# Shaping a nanobody against a RelE/ParE family toxin

The starting design is a nanobody that sits against the helices and a neighboring strand of a RelE/ParE family toxin from a type II toxin-antitoxin system. All structures and binding effects described here are computed predictions, not measurements.

Target sequence: MAWHVELIPDAEAELLSLPPDMCARFLHIAEMLAEFGPQRVGMPHVRPLEGKLWEIRMTGWDGIARAIYVTRTGQRLVVLHVFVKKTQKTPRRAIETAVARMKED

Starting nanobody: EVQLLESGGGEVQPGGSLRLSCAASGFTISNEIFHWYRQAPGKQREWVSTIMSNGSTHYAESVKGRFTISRDNAKNTLYLQMSSLRAEDTAVYYCARVTLGGTLRTVWGQGTLVTVKP

Here is the predicted structure of the unmutated complex.
């Protein structure tokens, strides 16, 4: 059964505000996640962060972007936060934003 | 009923060109997000190109400079212009529409075969 990739409204707005190349990379990875599921896709496209949070890794020549998600029952992958970053490390603030959004969902 | 129908595939010599078409019905293609994907025998489906809702275009490194994605809103048709074709471009090519709005939804075409003969 295929996975459903969902974005909460704030994350969808953040995705559409990304540089278009990073948005296209997200969409490609999301298609793989929908078809194969997050466990089968694996690195380098997704990795665990902390607790129930995972990240989708959109890396290119012109920048680094990330999408933080949680999995829910019914094979749902819910994207909570999308952002660009300047370094390889995911900022604490991004994790805190995703945690807050996860609790509100 | 939302449908996508690819056409324009066929046999071509290395270095040749083809234009693939993806005719849309049941919706208008303006301001939508589209991909081209391809799948060679025995391989996973590979992303080829994307046109974003704002018209920006993006390409896999393996096809950059050789392939051009475009759309013609008047004909409700998406295109993939392929040039400098190589044996490794042999695949079934699929167009896909992606919609957002809470859940990412993708509608796929049935595919069109491109064969680059040695």
């Amino acid at each position: 059964m295929a996975w459903h990739v969902e974005l909460i409204p704030d994350a969808e707005a953040e995705l559409l505000s990304l540089p278009p190349d990073m948005c296209a990379r997200f969409l490609h990875i999301a298609e793989m996640l929908a078809e194969f599921g997050p466990q089968r896709v694996g690195m380098p496209h997704v990795r665990p962060l902390e607790g129930k949070l995972w990240e989708i890794r959109m890396t290119g020549w012109d920048g680094i972007a990330r999408a933080i998600y949680v999995t829910r029952t019914g094979q749902r992958l819910v994207v909570l936060h999308v952002f660009v970053k300047k370094t390889q490390k995911t900022p604490r603030r991004a994790i805190e934003t995703a945690v807050a959004r996860m609790k509100e969902d | 009923e939302v449908q996508l129908l690819e056409s324009g595939g066929g046999e071509v010599q290395p270095g040749g060109s083809l234009r693939l078409s993806c005719a849309a019905s049941g919706f208008t293609i303006s301001n939508e997000i589209f991909h081209w994907y391809r799948q060679a025998p025995g391989k996973q489906r590979e992303w080829v190109s994307t046109i974003m809702s704002n018209g920006s275009t993006h390409y896999a490194e393996s096809v950059k400079g050789r392939f051009t994605i475009s759309r013609d809103n008047a004909k409700n048709t998406l295109y993939l212009q392929m040039s400098s074709l190589r044996a490794e471009d042999t695949a079934v090519y699929y167009c896909a529409r992606v919609t957002l709005g809470g859940t990412l939804r993708t509608v796929w075409g049935q595919g069109t075969l491109v064969t680059v003969k040695p």

Numbering runs sequentially along each chain, without an antibody scheme. CDR2 covers target Pro20, Asp21, Cys23 and Ala24, while CDR1 meets target Leu27 and the framework meets target His28. CDR3 pairs its backbone with the target strand at Val5 and Leu7, and also reaches the target's Glu12, Leu16 and Glu31. Each step mutates the parent sequence, meaning the best nanobody so far.

(1) What does H58V do where a CDR2 histidine rests on target Pro20, Asp21 and Ala24? It is computed to be strongly favorable and enters the parent sequence. Valine touches the same three residues, suggesting that a compact, nonpolar side chain fits this part of the helix better.

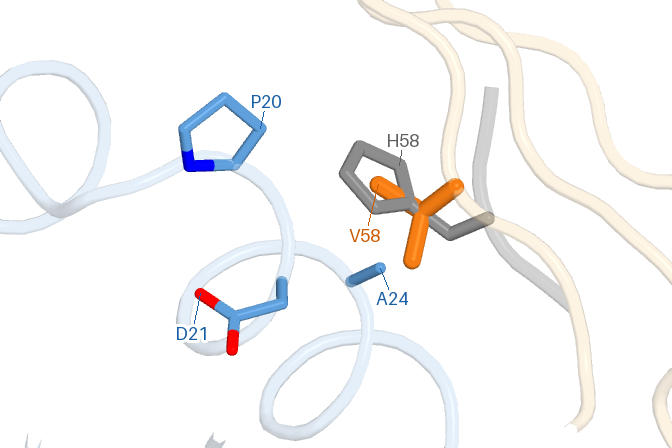
H58V, with the old side chain gray, the new one orange, and target Pro20, Asp21 and Ala24 blue. In every panel, a dashed line is a polar contact in that particular model; the text follows the consensus of the predictions, so the two can differ.

(2) How does G102K fare at a CDR3 glycine whose backbone hydrogen-bonds to target Leu7? The computed effect is neutral, so glycine stays. Lysine keeps that bond and adds contact with target Glu6, for no evident gain.

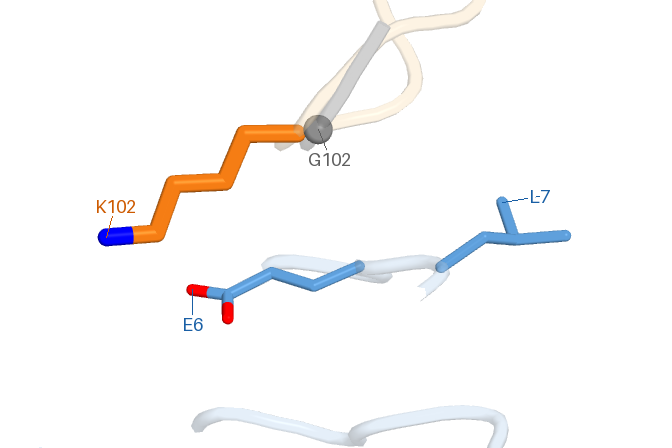
G102K beside target Glu6 and Leu7.

(3) What about M52L with T103R, where methionine touches target Cys23 and threonine grazes the target strand? The pair is computed to be favorable, and both are carried forward. Leu52 adds contact with target Pro20, while Arg103 lies against target His4 and forms a salt bridge to Glu6. That bridge may outweigh repulsion from nearby target Arg76, though either mutation could supply the gain.

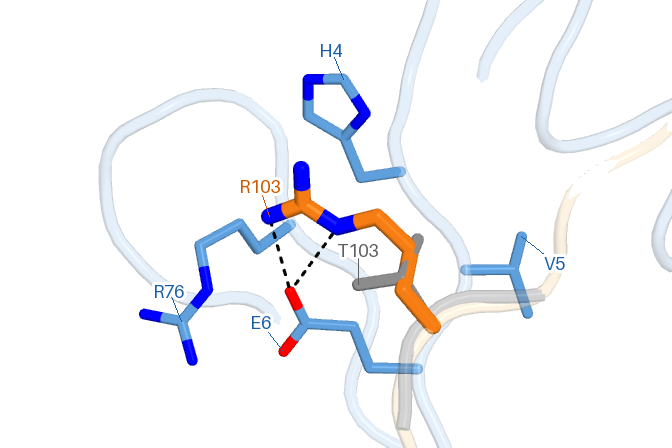
T103R with target His4, Val5, Glu6 and Arg76.

(4) What follows when T50V changes a contact with target Ala24 and R103G replaces the partner of target Glu6? The result is computed to be unfavorable, and neither is kept. Both new residues only skim the target, and the nanobody's Gly101 loses its hydrogen bond to target Glu12. The missing salt bridge plausibly contributes.

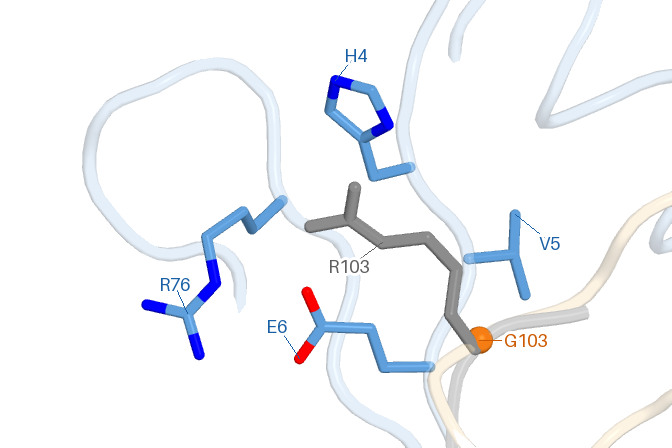
R103G with target His4, Val5, Glu6 and Arg76.

(5) How does V58H behave in the updated nanobody, where valine covers target Pro20, Asp21 and Ala24? This reversal is computed to be strongly unfavorable, so valine remains. Histidine reaches the same residues, again suggesting that the shape and polarity of a contact matter more than its mere presence.

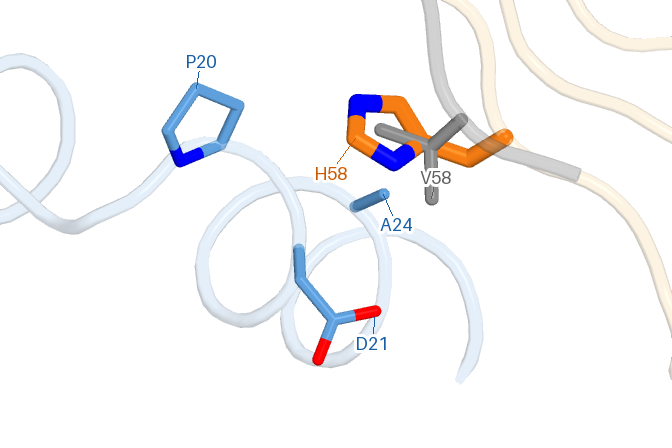
V58H against target Pro20, Asp21 and Ala24.

(6) What happens when L52R replaces the leucine on target Pro20 and Cys23? The mutation is computed to be highly unfavorable and is dropped. Arginine leaves both partners to touch target Leu16 and hydrogen-bond to its backbone, apparently a poor trade for nonpolar packing.

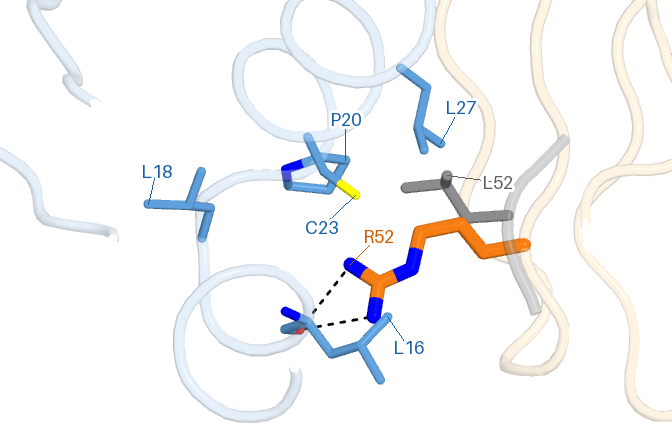
L52R among target Leu16, Leu18, Pro20, Cys23 and Leu27.

(7) What do I33K and V98R do around target Leu27, which the isoleucine contacts and the valine just brushes? Together they are computed to be strongly unfavorable, and the parent sequence stands. No reliable binding arrangement emerges, so the new contacts are unknown. Burying positive charges beside a leucine may be too costly.

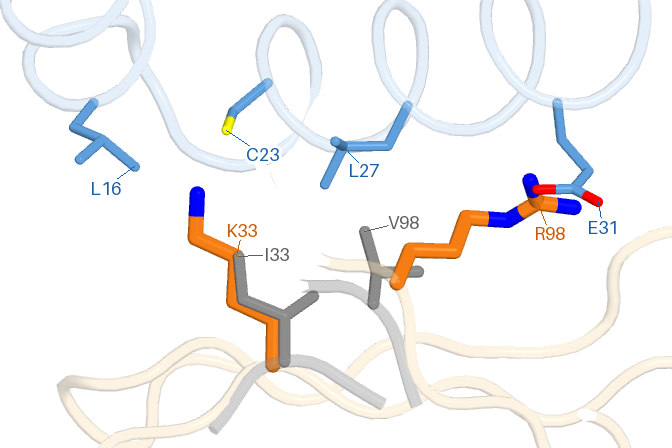
I33K and V98R laid onto the parent's pose, near target Leu16, Cys23, Leu27 and Glu31.

(8) How does CDR3 respond to L104P, at a leucine that touches target Val5 and hydrogen-bonds to its backbone? Computed to be very unfavorable, the change is discarded. Proline contacts target Leu7 but loses both links to Val5. It has no backbone NH to donate, which probably disrupts the strand pairing.

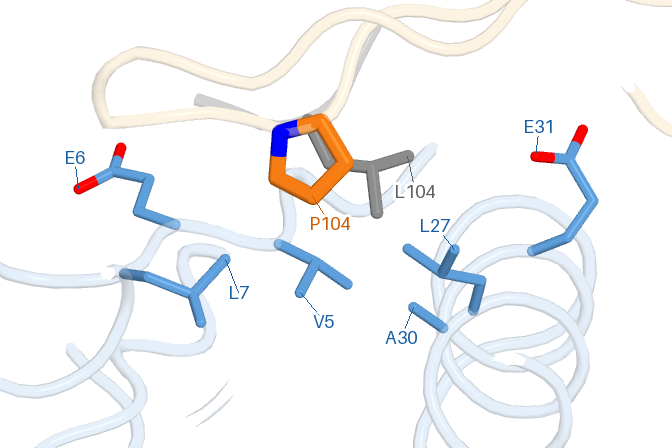
L104P near target Val5, Glu6, Leu7 and Ala30.

(9) What comes of pairing L52F, over target Pro20 and Cys23, with G102L, whose glycine bonds to target Leu7 and Glu12? The combination is computed to be strongly unfavorable and is set aside. Phe52 spreads onto target Ala24 as the nanobody's Thr50 loses that contact, and Leu102 retains only the Leu7 bond. Crowding at either site could be responsible.

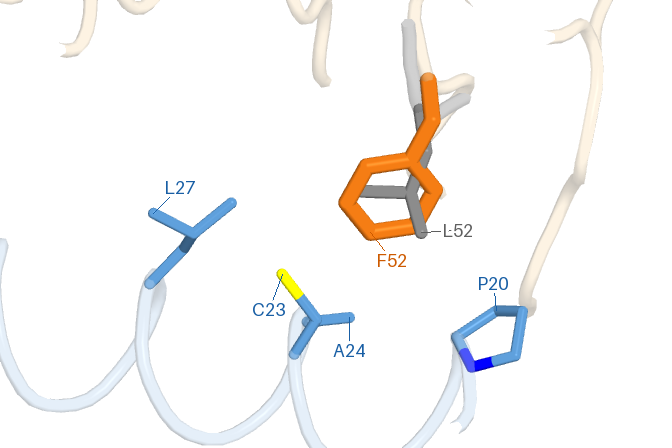
L52F against target Pro20, Cys23, Ala24 and Leu27.

(10) What is the effect of F34L and N54D, at positions with no persistent target contact? They are computed to be roughly neutral and are not retained. Neither replacement engages the toxin, which likely explains the result.

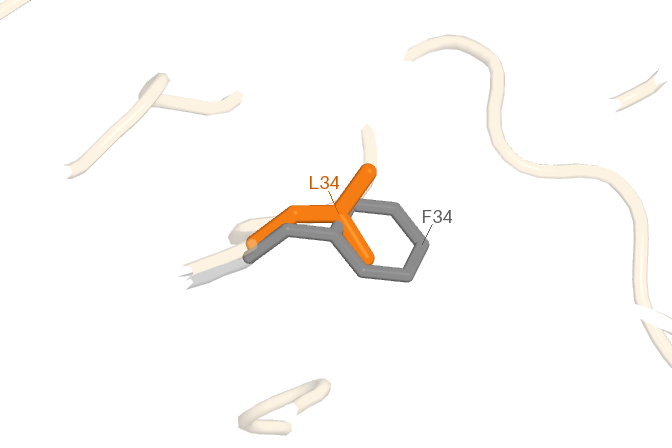
F34L, with no target residue close enough to draw.

(11) How does L104I compare with the leucine that holds target Val5 through packing and a backbone bond? The swap is computed to be favorable and joins the parent sequence. Isoleucine preserves both interactions and also reaches target Leu7 and Phe26. Branching closer to the backbone suits strands, and here it seems to fill the space between the target's strand and helix better.

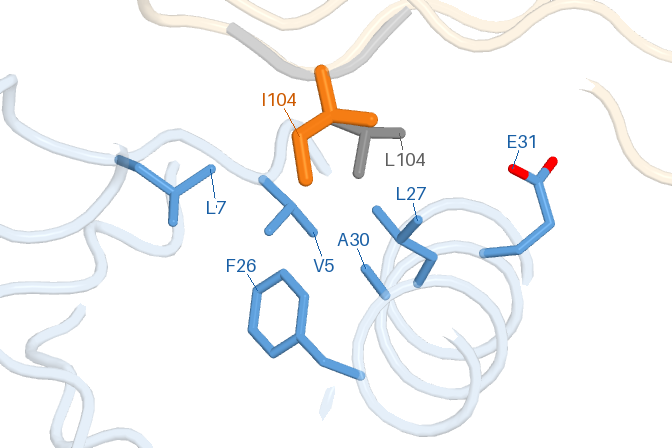
L104I among target Val5, Leu7, Phe26 and Leu27.

(12) What if I33D alters the contact with target Leu27 while R103L alters those with target His4 and Glu6? The computed outcome is strongly unfavorable, so both are rejected. Asp33 still meets Leu27, but Leu103 touches only His4. Placing a charge against nonpolar surface and losing the salt bridge could each carry a cost.

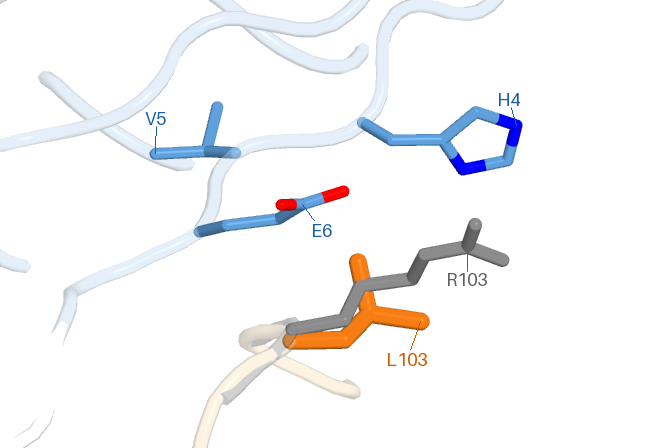
R103L beside target His4, Val5 and Glu6.

(13) What does R103Y alone do at the arginine that lies on target His4 and pairs with Glu6? It is computed to be unfavorable, and arginine stays. Tyrosine touches both residues without a salt bridge, and the nanobody's Gly102 loses its bonds to target Leu7 and Glu12. The charge pair may therefore help seat the loop.

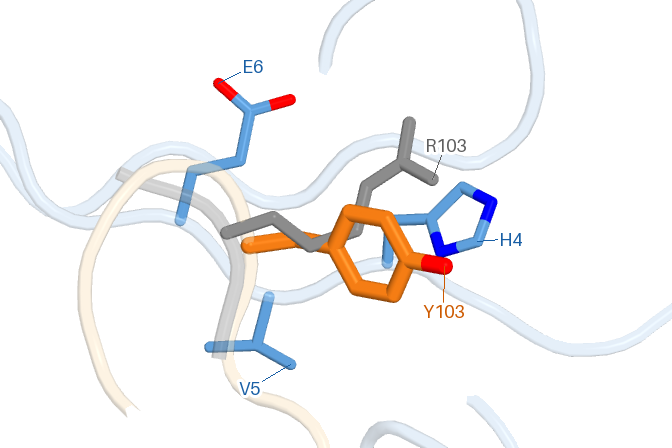
R103Y beside target His4, Val5 and Glu6.

(14) How do G101L and I104P fare, given that glycine bonds to target Glu12 and isoleucine nestles among target Val5, Leu7 and Phe26? This pair is computed to be highly unfavorable and goes no further. The complex is too uncertain to read contacts from. Proline could suffice to explain the result, judging by step 8, leaving the effect of Leu101 unresolved.

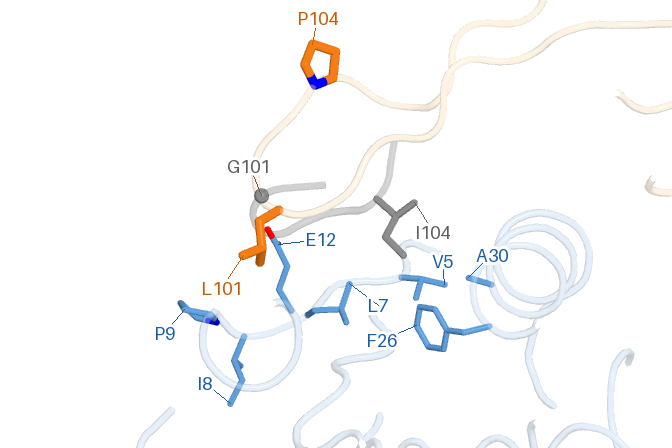
G101L and I104P laid onto the parent's pose, near target Val5, Leu7, Glu12 and Phe26.

(15) What changes with V98N, at a valine on the fringe of target Leu27? Predicted binding is about the same, and valine is kept. Asparagine makes equally faint contact, so this position probably contributes little directly.

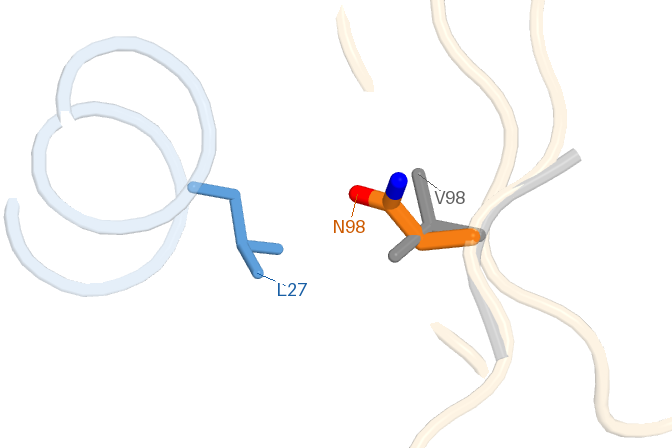
V98N near target Leu27.

(16) And H35M, at a CDR1 histidine that leans on target Leu27? It is computed to be neutral, leaving the parent sequence unchanged. Methionine has no lasting target contact, which suggests that the histidine's contact is dispensable.

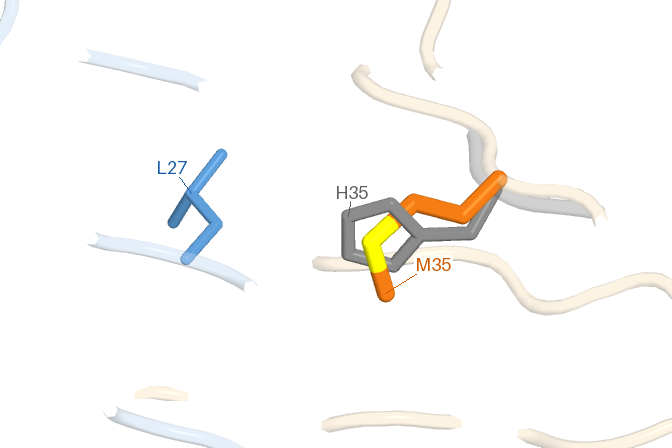
H35M near target Leu27.

(17) How does V58Y sit in place of the valine on target Pro20, Asp21 and Ala24? Tyrosine is computed to be strongly unfavorable and is not adopted. It keeps those partners and even hydrogen-bonds to the Asp21 backbone, so contacts alone do not explain the loss. As with histidine, a ring may be too bulky here.

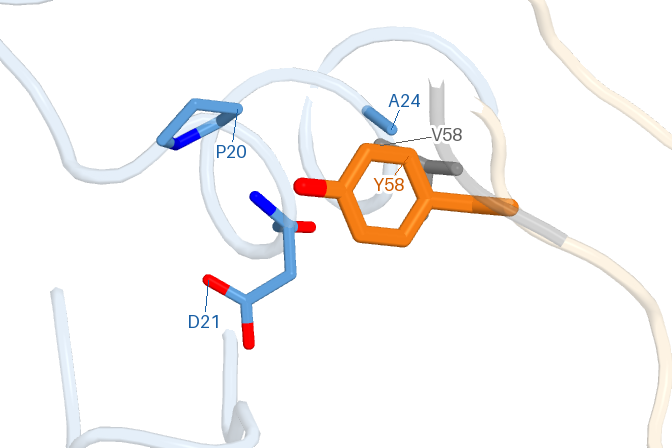
V58Y against target Pro20, Asp21 and Ala24.

(18) What results from L100K, at a leucine on target Glu12 and Leu16, plus I104V, at the isoleucine on target Val5, Leu7 and Phe26? The two are computed to be very unfavorable together, and neither is kept. Lys100 makes no stable contact, while Val104 holds target Val5 but trades Leu7 and Phe26 for Ala30 and Glu31. The nanobody's His35 and Tyr37 gain hydrogen bonds to target Glu31, hinting at a shifted fit that cannot repay the lost packing.

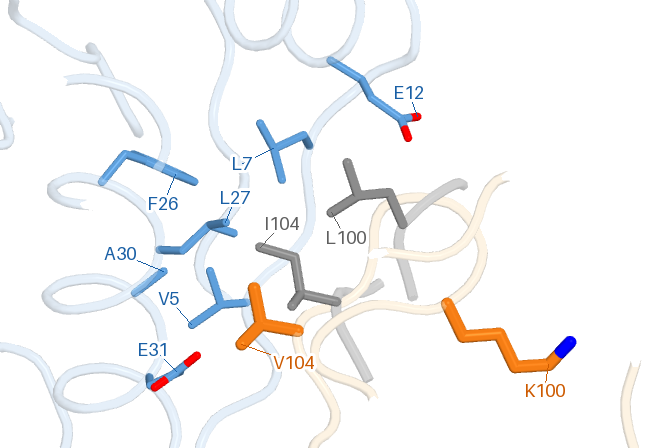
L100K and I104V with target Val5, Leu7, Glu12, Phe26, Ala30 and Glu31.

The best design overall comes from step 11 and carries M52L, H58V, T103R and L104I. It is computed to be far more favorable than the start, with a confidently predicted interface.

Final nanobody: EVQLLESGGGEVQPGGSLRLSCAASGFTISNEIFHWYRQAPGKQREWVSTILSNGSTVYAESVKGRFTISRDNAKNTLYLQMSSLRAEDTAVYYCARVTLGGRIRTVWGQGTLVTVKP

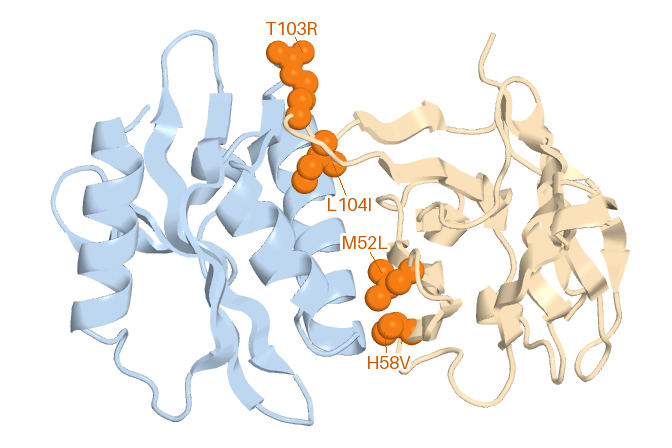
The final complex, with the target pale blue, the nanobody pale orange and the side chains that differ from the start as orange spheres.

On this target's helical face, the predictions favor modestly sized nonpolar side chains. The clearest case is the nanobody's Val58 over target Pro20, Asp21 and Ala24, with Leu52 beside it on target Pro20 and Cys23. Nanobody Ile33 covers target Leu27, and framework Tyr37 and Trp47 meet target His28, though none of these three is tested alone.

Along the target strand, the predictions favor a CDR3 backbone free to hydrogen-bond with Val5, Leu7 and nearby Glu12. That loop does best with Arg103 facing target Glu6 and Ile104 tucked among target Val5, Leu7 and Phe26. The clearest things to avoid in the binder are histidine or tyrosine at 58, arginine at 52 and proline at 104. Paired mutations also caution, less directly, against charges at 33 or 100 and phenylalanine at 52.